How a paired antibody binder meets a small DNA-binding protein, one replacement at a time

The target is a DNA-binding protein from Microbacteriaceae, and the chain studied here may be only one domain of it. Every structure and every binding outcome below is computed, not measured: a structure prediction model builds each complex, and its view of the interface decides how the candidate is judged.

The target's sequence is MSTTVTLDRLTYPVTEVIRISGLSRSEVYRRVKTGDLDSIRVGAKSGKIAVPAAALAKLLNGTTND

The binder is an antibody Fv, a heavy-chain and a light-chain variable domain, and the starting design reads VH: QVQLQESGPGLVKPSETLSLTCTVSGGSESISDQYLGWIRQPPGKGLEWIGSIAGLDNTNYNPSLKSRVTISVDTSKNQFSLKMNSMTAADTAVYYCAREMLVLIFTDRPQPSFAFDYWGQGTLVTVSS VL: QSALTQPPSVSGAPGQRVAISCTGSSADSGDDIIVHWYQQLPRTAPKLLIYGNSNRPSGVPDRFSGSQSGTSASLVITGLQPEDEADYFCQSNLGGGTILVFGTGTKVTVL

A model of the two together, with the target as the first chain:
Amino acid sequence: MSTTVTLDRLTYPVTEVIRISGLSRSEVYRRVKTGDLDSIRVGAKSGKIAVPAAALAKLLNGTTND
Amino acid sequence: QVQLQESGPGLVKPSETLSLTCTVSGGSESISDQYLGWIRQPPGKGLEWIGSIAGLDNTNYNPSLKSRVTISVDTSKNQFSLKMNSMTAADTAVYYCAREMLVLIFTDRPQPSFAFDYWGQGTLVTVSS
Amino acid sequence: QSALTQPPSVSGAPGQRVAISCTGSSADSGDDIIVHWYQQLPRTAPKLLIYGNSNRPSGVPDRFSGSQSGTSASLVITGLQPEDEADYFCQSNLGGGTILVFGTGTKVTVL
């Protein structure tokens, strides 16, 4: 059974990664910390974590591999 | 709601350069976080993709047009632009800007694809002396 | 050949079913085609009608449906209405997703 996902942004904040991937907040942050989910810091002051669309696509392909 | 609006001259002389600008508004994201493209349609004919840009400088062009096309972004104005050199009568068309979205279908052999989810109204460019 | 071929025209009476094919011509593709569909009403910009072969954006009536098999895709309009008279284009990606190509276009006429 195929699943369709649309990604209209180049980068995604963690809140969107949680919503799109279905992973828990703690699991998303764990993967960012370990490097299993590529991420960047956005904005010099905030240093907020953003996940590039390519990294999110790779994550989504892995979660549907069952 | 994302809105796109083309602007630029409606008349271009043969051999000269077309310069069009698209203003992107109504969305929450900066133009540098979007996928954007240019498409044209000669009167009474089909659609032809010209090129796309992701963010600031990640461009892809139709191979048949690549030698004379440049797409660029101005983040301060939330605009992106099309330049097309060496215009001829065959380039007379309605020119559209559009936003793209990445469509992912997860199967045994996943394939990425882009769709154009929001379009500008189009602007007619006539190439005539 | 990287063209997506569509019939030039199809027609139907109000309430009938019409189908529009979109056929890829790649000789070396082992991958299934992913197709998007656009409706272009007279003298207007195209509008996304179907994406990812079969998904309808919000606001598109359920009488529009899409399907795919191999290198071919199909758009079906059931319960054809006068406002469905328009040009319809399929679109796909080539070159690992970096090259976008439109189909040749189909004019739908409501009799």

Residues are numbered sequentially along each chain, not by an antibody scheme. The site on the target combines its first eleven residues with one face of a helix. Met1 and Ser2 lead into a strand running from Thr3 to Leu7, and a loop follows with Asp8, Arg9, Leu10 and Thr11. The helix adds Ala53, Ala57, Leu60 and Asn61. The site is therefore mostly small, polar or greasy, with one acid and one base side by side in the loop.

In the starting model the heavy-chain CDR-H1 faces the target's loop, while CDR-H3 runs along the strand and reaches the helix. The light chain adds Tyr51 and Asn55 near the target's Thr4 and Thr6.

The heavy-chain Gln34→Arg variant's binding to the target is predicted to outperform that of the starting design, so this candidate becomes the incumbent. Position 34 lies in CDR-H1, where glutamine only grazes the target's Asp8 and Leu10. The arginine side chain forms a salt bridge with Asp8 and hydrogen-bonds to its backbone. A positive charge facing an acid is a likely reason for the gain.

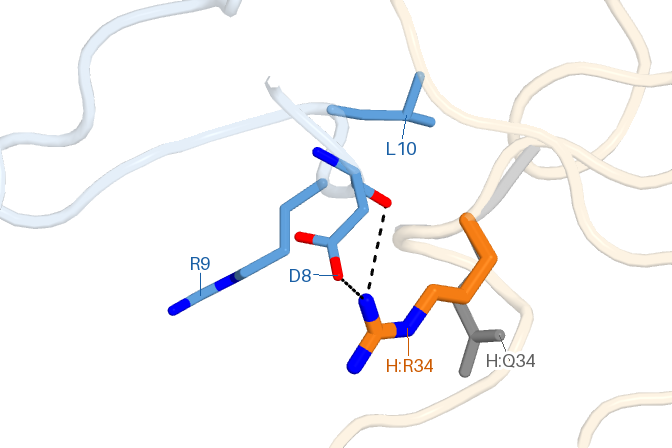
Heavy-chain Gln34→Arg near the target's Asp8, Arg9 and Leu10, with the old side chain in gray, the new one in orange and the target's residues in blue. The close-ups each come from a single predicted structure, whose polar contacts are dashed; a bond that most other predictions lack is treated as absent in the text.

With heavy-chain Ile105→Val, the binder is predicted to hold the target about as firmly as before, and the incumbent stays. This CDR-H3 residue lightly touches the target's Ser2, Thr3 and Thr4, and does the same after the replacement. Valine is only slightly smaller than isoleucine and just as greasy, which probably explains the small effect.

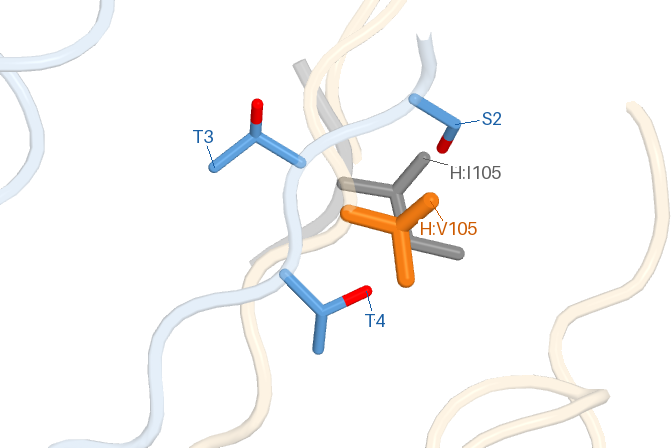
Heavy-chain Ile105→Val beside the target's Ser2, Thr3 and Thr4.

What is modeled in this case is heavy-chain Asp33→Leu, and it appears to impair predicted binding severely; the incumbent is kept. In CDR-H1, Asp33 hydrogen-bonds through its side chain to Thr11 and to the backbone of Leu10 and Thr11, and its own backbone bonds to that of Leu10. The model settles on no reliable placement for the leucine version. A leucine side chain cannot hydrogen-bond, which likely costs much here.

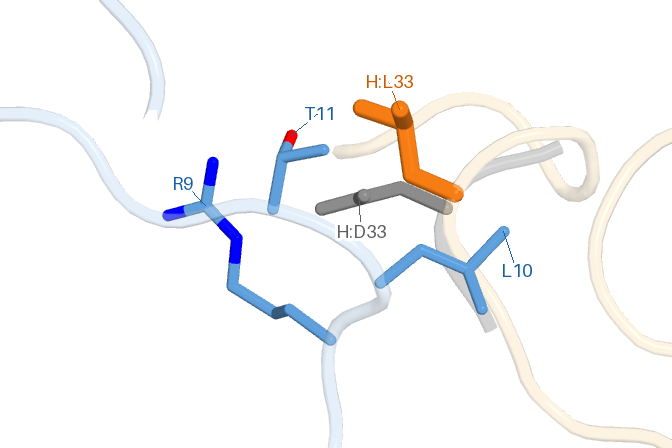
Heavy-chain Asp33→Leu with the target's Arg9, Leu10 and Thr11.

It is the pair heavy-chain Ala54→Ile and light-chain Gly52→Ala whose consequences are reported here: binding is predicted to worsen greatly, and the incumbent stands. Ala54, in CDR-H2, makes slight contact with the target's Leu10; Gly52, in CDR-L2, does the same with Thr4. No dependable pose emerges for the new pair. Such light contacts do not explain so large a loss, and the two replacements cannot be separated.

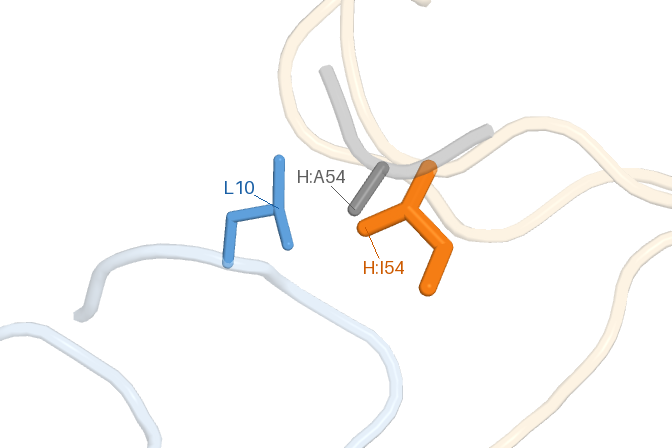
Heavy-chain Ala54→Ile near the target's Leu10.

The variant carrying heavy-chain Tyr35→Asn and Leu102→Val is predicted to underperform the incumbent by a wide margin and is set aside. Tyr35, in CDR-H1, rests against the target's Asp8 and Leu10. Leu102, in CDR-H3, covers Leu7 and bonds to it backbone to backbone. The model gives no trustworthy interface for the variant. Both new side chains are smaller, so lost contact surface is a plausible cause, but the pair does not show which loss matters more.

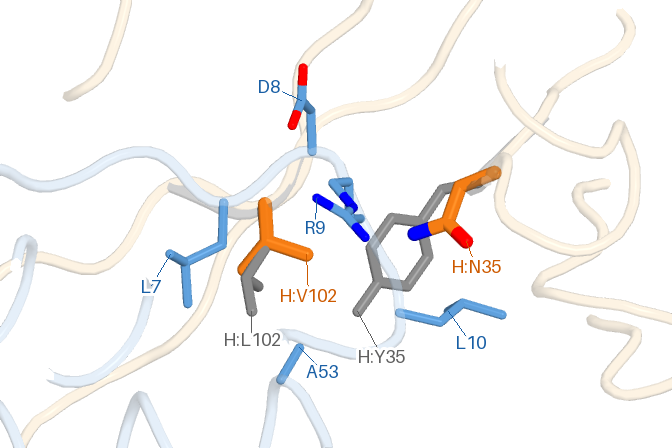
Heavy-chain Leu102→Val and Tyr35→Asn, with the variant laid onto the earlier design's pose, near the target's Leu7, Asp8, Arg9, Leu10 and Ala53.

With heavy-chain Tyr35→Glu, the binder is predicted to hold the target far less firmly, and the incumbent remains. Here position 35 changes alone. The aromatic ring that lay on the target's Asp8 and Leu10 gives way to an acid, and the model no longer commits to a pose. Glutamate lacks the ring and brings a negative charge toward Asp8, which probably makes it a poor substitute.

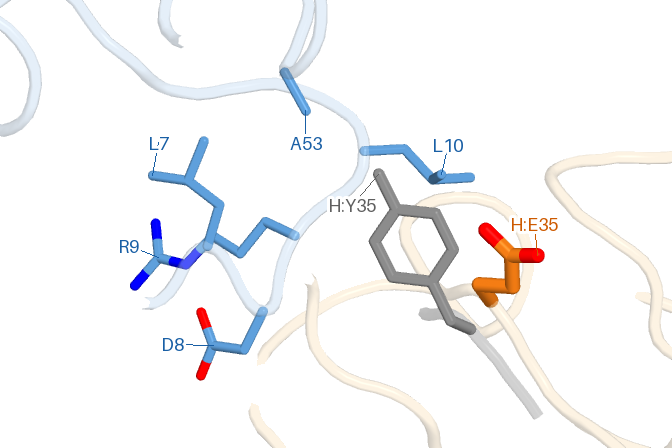
Heavy-chain Tyr35→Glu near the target's Leu7, Asp8, Arg9, Leu10 and Ala53.

What is modeled next is heavy-chain Val103→Tyr, and it appears to impair predicted binding severely, so the incumbent is unchanged. Val103 lies in CDR-H3 between two residues that cover the strand, and itself makes only light contact with the target's Thr4, Val5 and Thr6. No convincing placement is found for the tyrosine. The likeliest reason is size: a bulky ring replaces a compact side chain beside the strand.

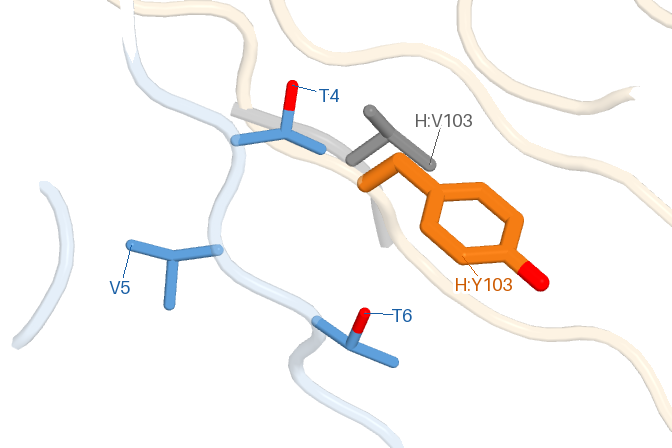
Heavy-chain Val103→Tyr beside the target's Thr4, Val5 and Thr6.

It is heavy-chain Leu104→Pro whose consequences come next: binding is predicted to worsen greatly, and the candidate is dropped. In CDR-H3, Leu104 shares a backbone-to-backbone hydrogen bond with the target's Val5, while its side chain covers Leu7 and Ala57. The proline version yields no reliable pose. Proline's ring leaves its backbone less able to hydrogen-bond, so the link to Val5 is probably compromised.

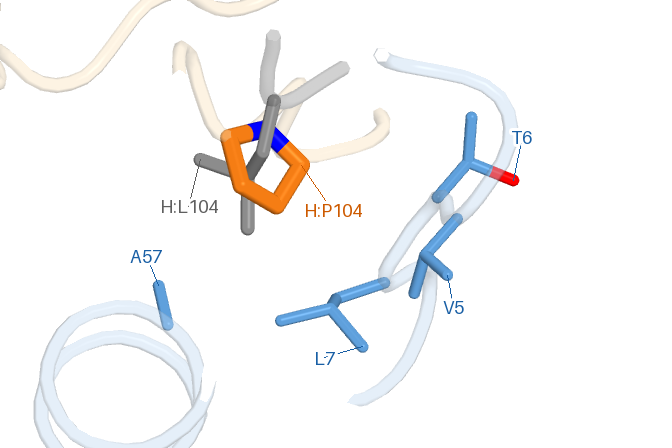
Heavy-chain Leu104→Pro near the target's Val5, Thr6, Leu7 and Ala57.

The variant with heavy-chain Asp33→Asn and Pro110→Met is predicted to outperform the incumbent, and it takes over that role. Asn33 keeps every hydrogen bond that Asp33 made to the target's Leu10 and Thr11. In CDR-H3, Pro110 rested on Asn61, whereas Met110 only skims Ala57. Tyr35 now also reaches Arg9. Asparagine is uncharged but still polar, which likely lets it fill the same role. The source of the gain is unclear, and neither replacement can claim it.

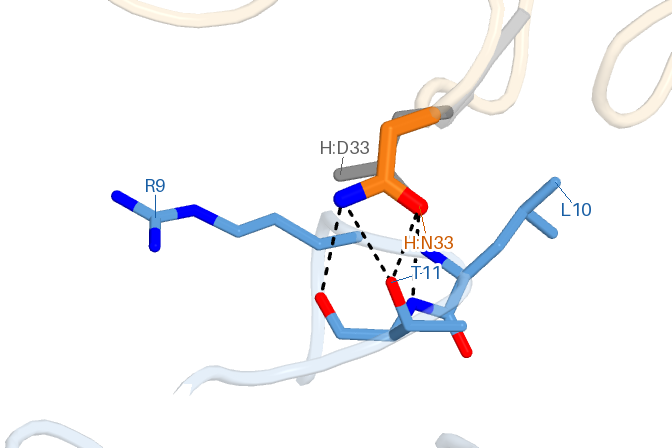
Heavy-chain Asp33→Asn with the target's Arg9, Leu10 and Thr11.

With heavy-chain Ser32→Phe and Ala54→Trp, the binder is predicted to hold the target less firmly, and the incumbent stays. Ser32, in CDR-H1, and Ala54 both meet the target's Leu10, and their larger aromatic successors still do, without reaching any new residue. Meanwhile Tyr35 loses its contact with Arg9. Perhaps the added bulk disturbs this neighborhood, though the pair leaves open which replacement is responsible.

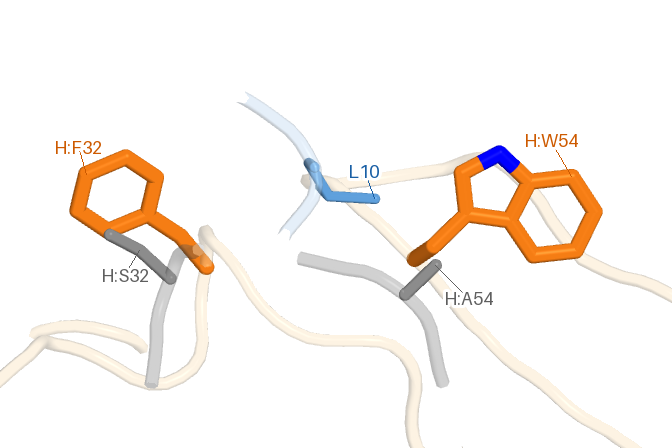
Heavy-chain Ala54→Trp and Ser32→Phe near the target's Leu10.

What is modeled in this case is heavy-chain Ile105→Val, now in the background of Asn33 and Met110, and it appears to enhance predicted binding. It becomes the incumbent. The same replacement made little difference earlier. Its light contacts with the target's Ser2, Thr3 and Thr4 are again unchanged, so they do not explain the gain. The lesson is that the value of a small change can depend on what surrounds it.

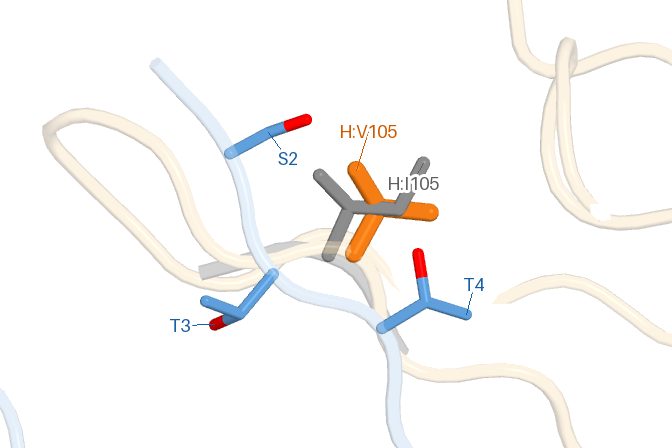
Heavy-chain Ile105→Val beside the target's Ser2, Thr3 and Thr4, in the later background.

It is heavy-chain Leu102→Phe with light-chain Tyr51→Phe whose consequences are reported now: binding is predicted to worsen greatly, and the incumbent is retained. Phe102 keeps both the backbone bond to the target's Leu7 and the contact with its side chain. The light-chain framework residue 51 still lies on Thr4 and Thr6. Even the unfavorable closeness of heavy-chain Asp117 to Asp8 disappears. The contacts therefore do not account for the loss, and neither replacement can be singled out.

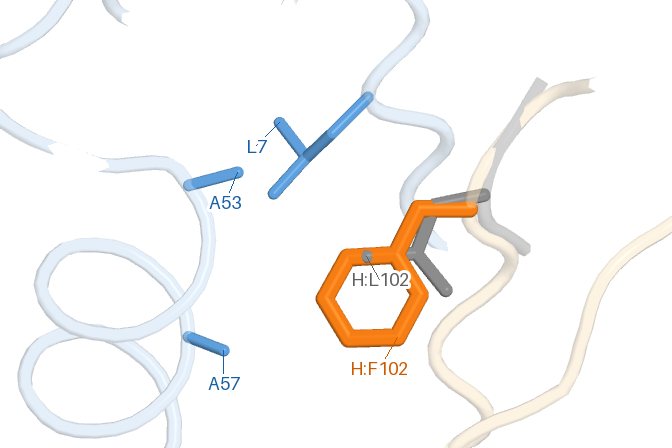
Heavy-chain Leu102→Phe near the target's Leu7, Ala53 and Ala57.

The variant with heavy-chain Arg34→Thr and Ala54→Leu is predicted to roughly parallel the incumbent, which stays in place. Thr34 gives up the salt bridge and hydrogen bond to the target's Asp8, but also removes a positive charge from beside Arg9. Leu54 touches Leu10 as lightly as alanine did, and Tyr35 gains a side-chain hydrogen bond to the backbone of Arg9. These losses and gains may offset one another.

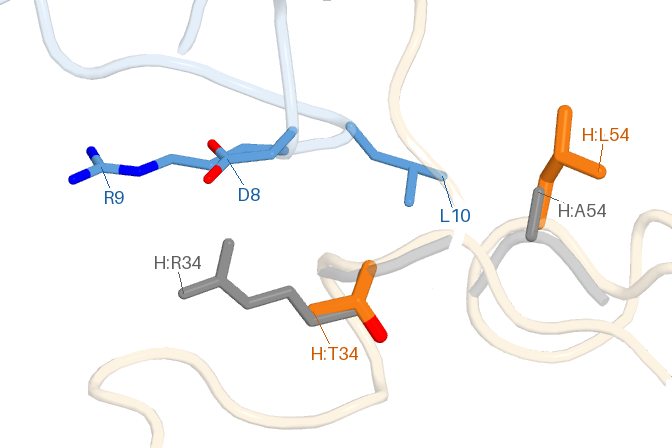
Heavy-chain Arg34→Thr and Ala54→Leu near the target's Asp8, Arg9 and Leu10.

With heavy-chain Arg34→Leu and Tyr35→Trp, the binder is predicted to hold the target more firmly, and this candidate becomes the incumbent. Leu34 only brushes the target's Asp8 and Leu10, so the salt bridge is gone. Trp35 lies against Asp8, Arg9, Leu10 and Ala53, a wider footprint than tyrosine had. Asn33 loses its side-chain bond to the backbone of Leu10, and Met101 leaves Asp8. The larger aromatic surface probably helps, but the two replacements arrive together.

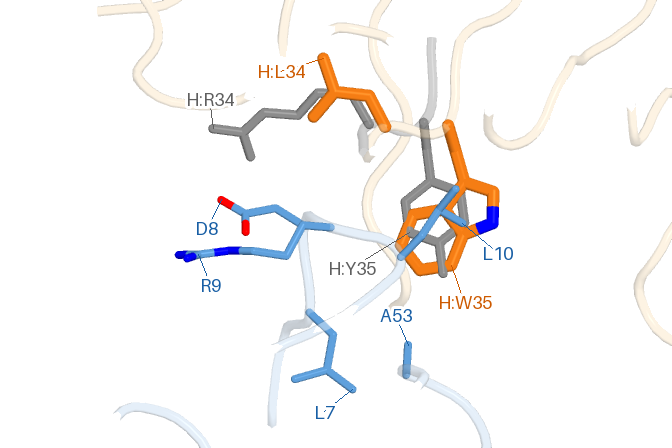
Heavy-chain Tyr35→Trp and Arg34→Leu near the target's Leu7, Asp8, Arg9, Leu10 and Ala53.

What is modeled in this case is heavy-chain Glu29→His with light-chain Leu100→Asn, and it appears to leave predicted binding about the same; the incumbent stays. Glu29, in CDR-H1, forms a salt bridge with the target's Arg9. His29 still lies against Arg9 and hydrogen-bonds to it. Position 100, in CDR-L3, has no lasting contact with the target in either form. The new polar contact may make up for the lost charge pair.

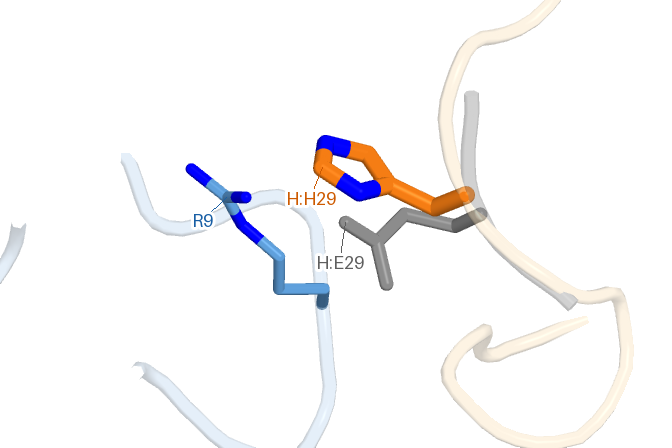
Heavy-chain Glu29→His near the target's Arg9.

It is light-chain Pro57→Ala whose consequences are reported here: binding is predicted to hold at about the same level, and the incumbent is kept. This residue belongs to CDR-L2 but has no steady contact with the target before or after. A modest trim at a position away from the interface would be expected to matter little.

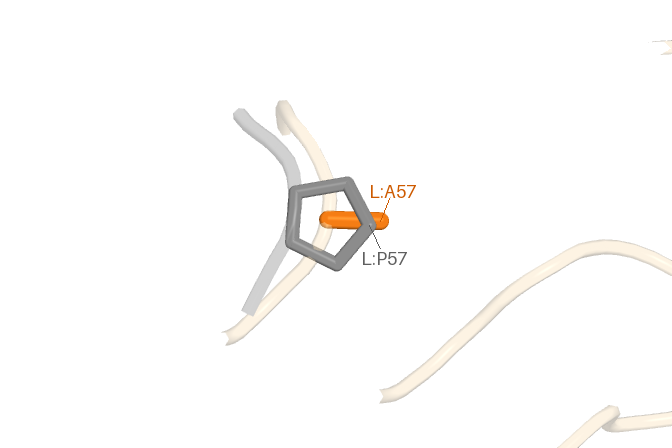
Light-chain Pro57→Ala, with no target residue close enough to be drawn.

The heavy-chain Leu104→Gln variant is predicted to underperform the incumbent, though less drastically than the proline version did in its own background, and it is not carried forward. Gln104 retains the backbone bond to the target's Val5 but loses the side-chain contact with Val5, Leu7 and Ala57. Met110 also leaves Ala57, while Met101 regains Asp8. A polar side chain is probably a poor match for this greasy patch.

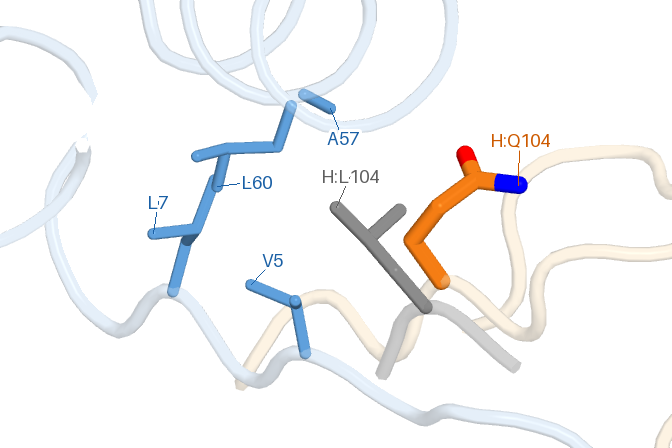
Heavy-chain Leu104→Gln near the target's Val5, Leu7, Ala57 and Leu60.

With light-chain Ile33→Leu, the binder is predicted to hold the target about as firmly as the incumbent, which remains in place. Position 33 is in CDR-L1 and makes no steady contact with the target in either version. The two side chains are also equally greasy and alike in size, so a small effect is unsurprising.

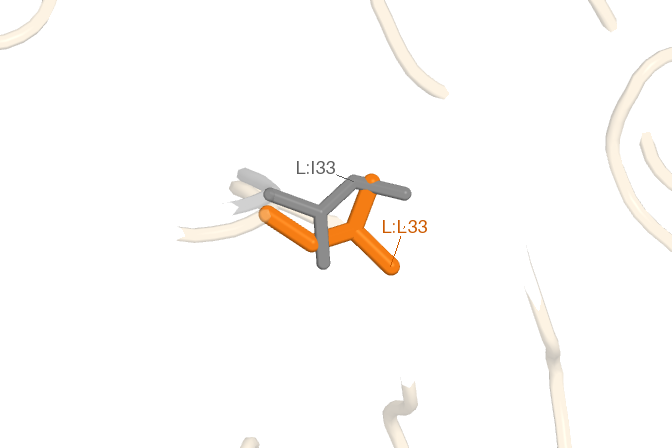
Light-chain Ile33→Leu, with no target residue close enough to be drawn.

The best design overall is thus the candidate that brought in Leu34 and Trp35. Relative to the start it carries heavy-chain Asp33→Asn, Gln34→Leu, Tyr35→Trp, Ile105→Val and Pro110→Met. It is predicted to bind far better than the starting design, with a confidently modeled interface, and its sequence is VH: QVQLQESGPGLVKPSETLSLTCTVSGGSESISNLWLGWIRQPPGKGLEWIGSIAGLDNTNYNPSLKSRVTISVDTSKNQFSLKMNSMTAADTAVYYCAREMLVLVFTDRMQPSFAFDYWGQGTLVTVSS VL: QSALTQPPSVSGAPGQRVAISCTGSSADSGDDIIVHWYQQLPRTAPKLLIYGNSNRPSGVPDRFSGSQSGTSASLVITGLQPEDEADYFCQSNLGGGTILVFGTGTKVTVL

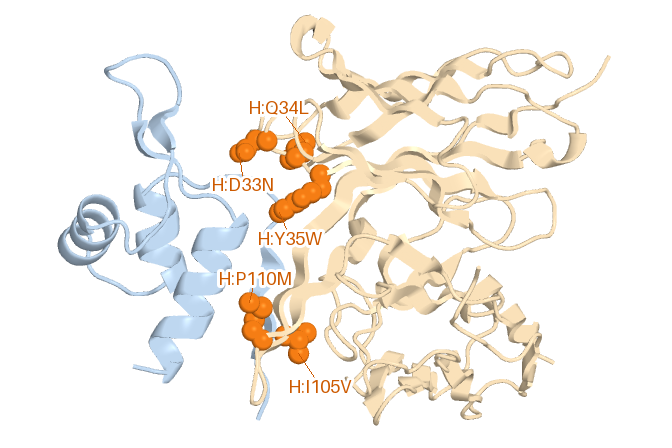
The whole final complex, with the target in pale blue, the binder in pale orange and the side chains that differ from the start as orange spheres.

What, then, does this target want from a binder? Around its loop, the predictions favor a broad aromatic side chain at heavy-chain position 35: glutamate there is costly by itself, and tryptophan appears in the best design, though it came with Leu34. Position 33 needs a polar side chain that can hydrogen-bond to Leu10 or Thr11, as both aspartate and asparagine do. Position 29 should offer Arg9 a polar or acidic partner. Position 34 is more forgiving: arginine improves on glutamine, yet the salt bridge to Asp8 is not indispensable.

Along the strand, CDR-H3 carries the interface through backbone bonds and greasy side chains. Position 104 wants leucine or something like it, not proline or glutamine. Position 103 should stay compact, since tyrosine fails there. Leucine remains the safest choice at 102, although valine and phenylalanine were tried only alongside other replacements. Valine suits position 105, with a benefit that depends on background.

The predictions give no encouragement for larger side chains at position 54, though every test there was paired with another change. On the light chain, Tyr51 and Asn55 supply the contacts with Thr4 and Thr6, while positions 33 and 57 tolerate mild changes and offer little leverage. Above all, the predictions favor keeping the backbone pairing with the strand, matching grease with grease, and avoiding an acid beside Asp8.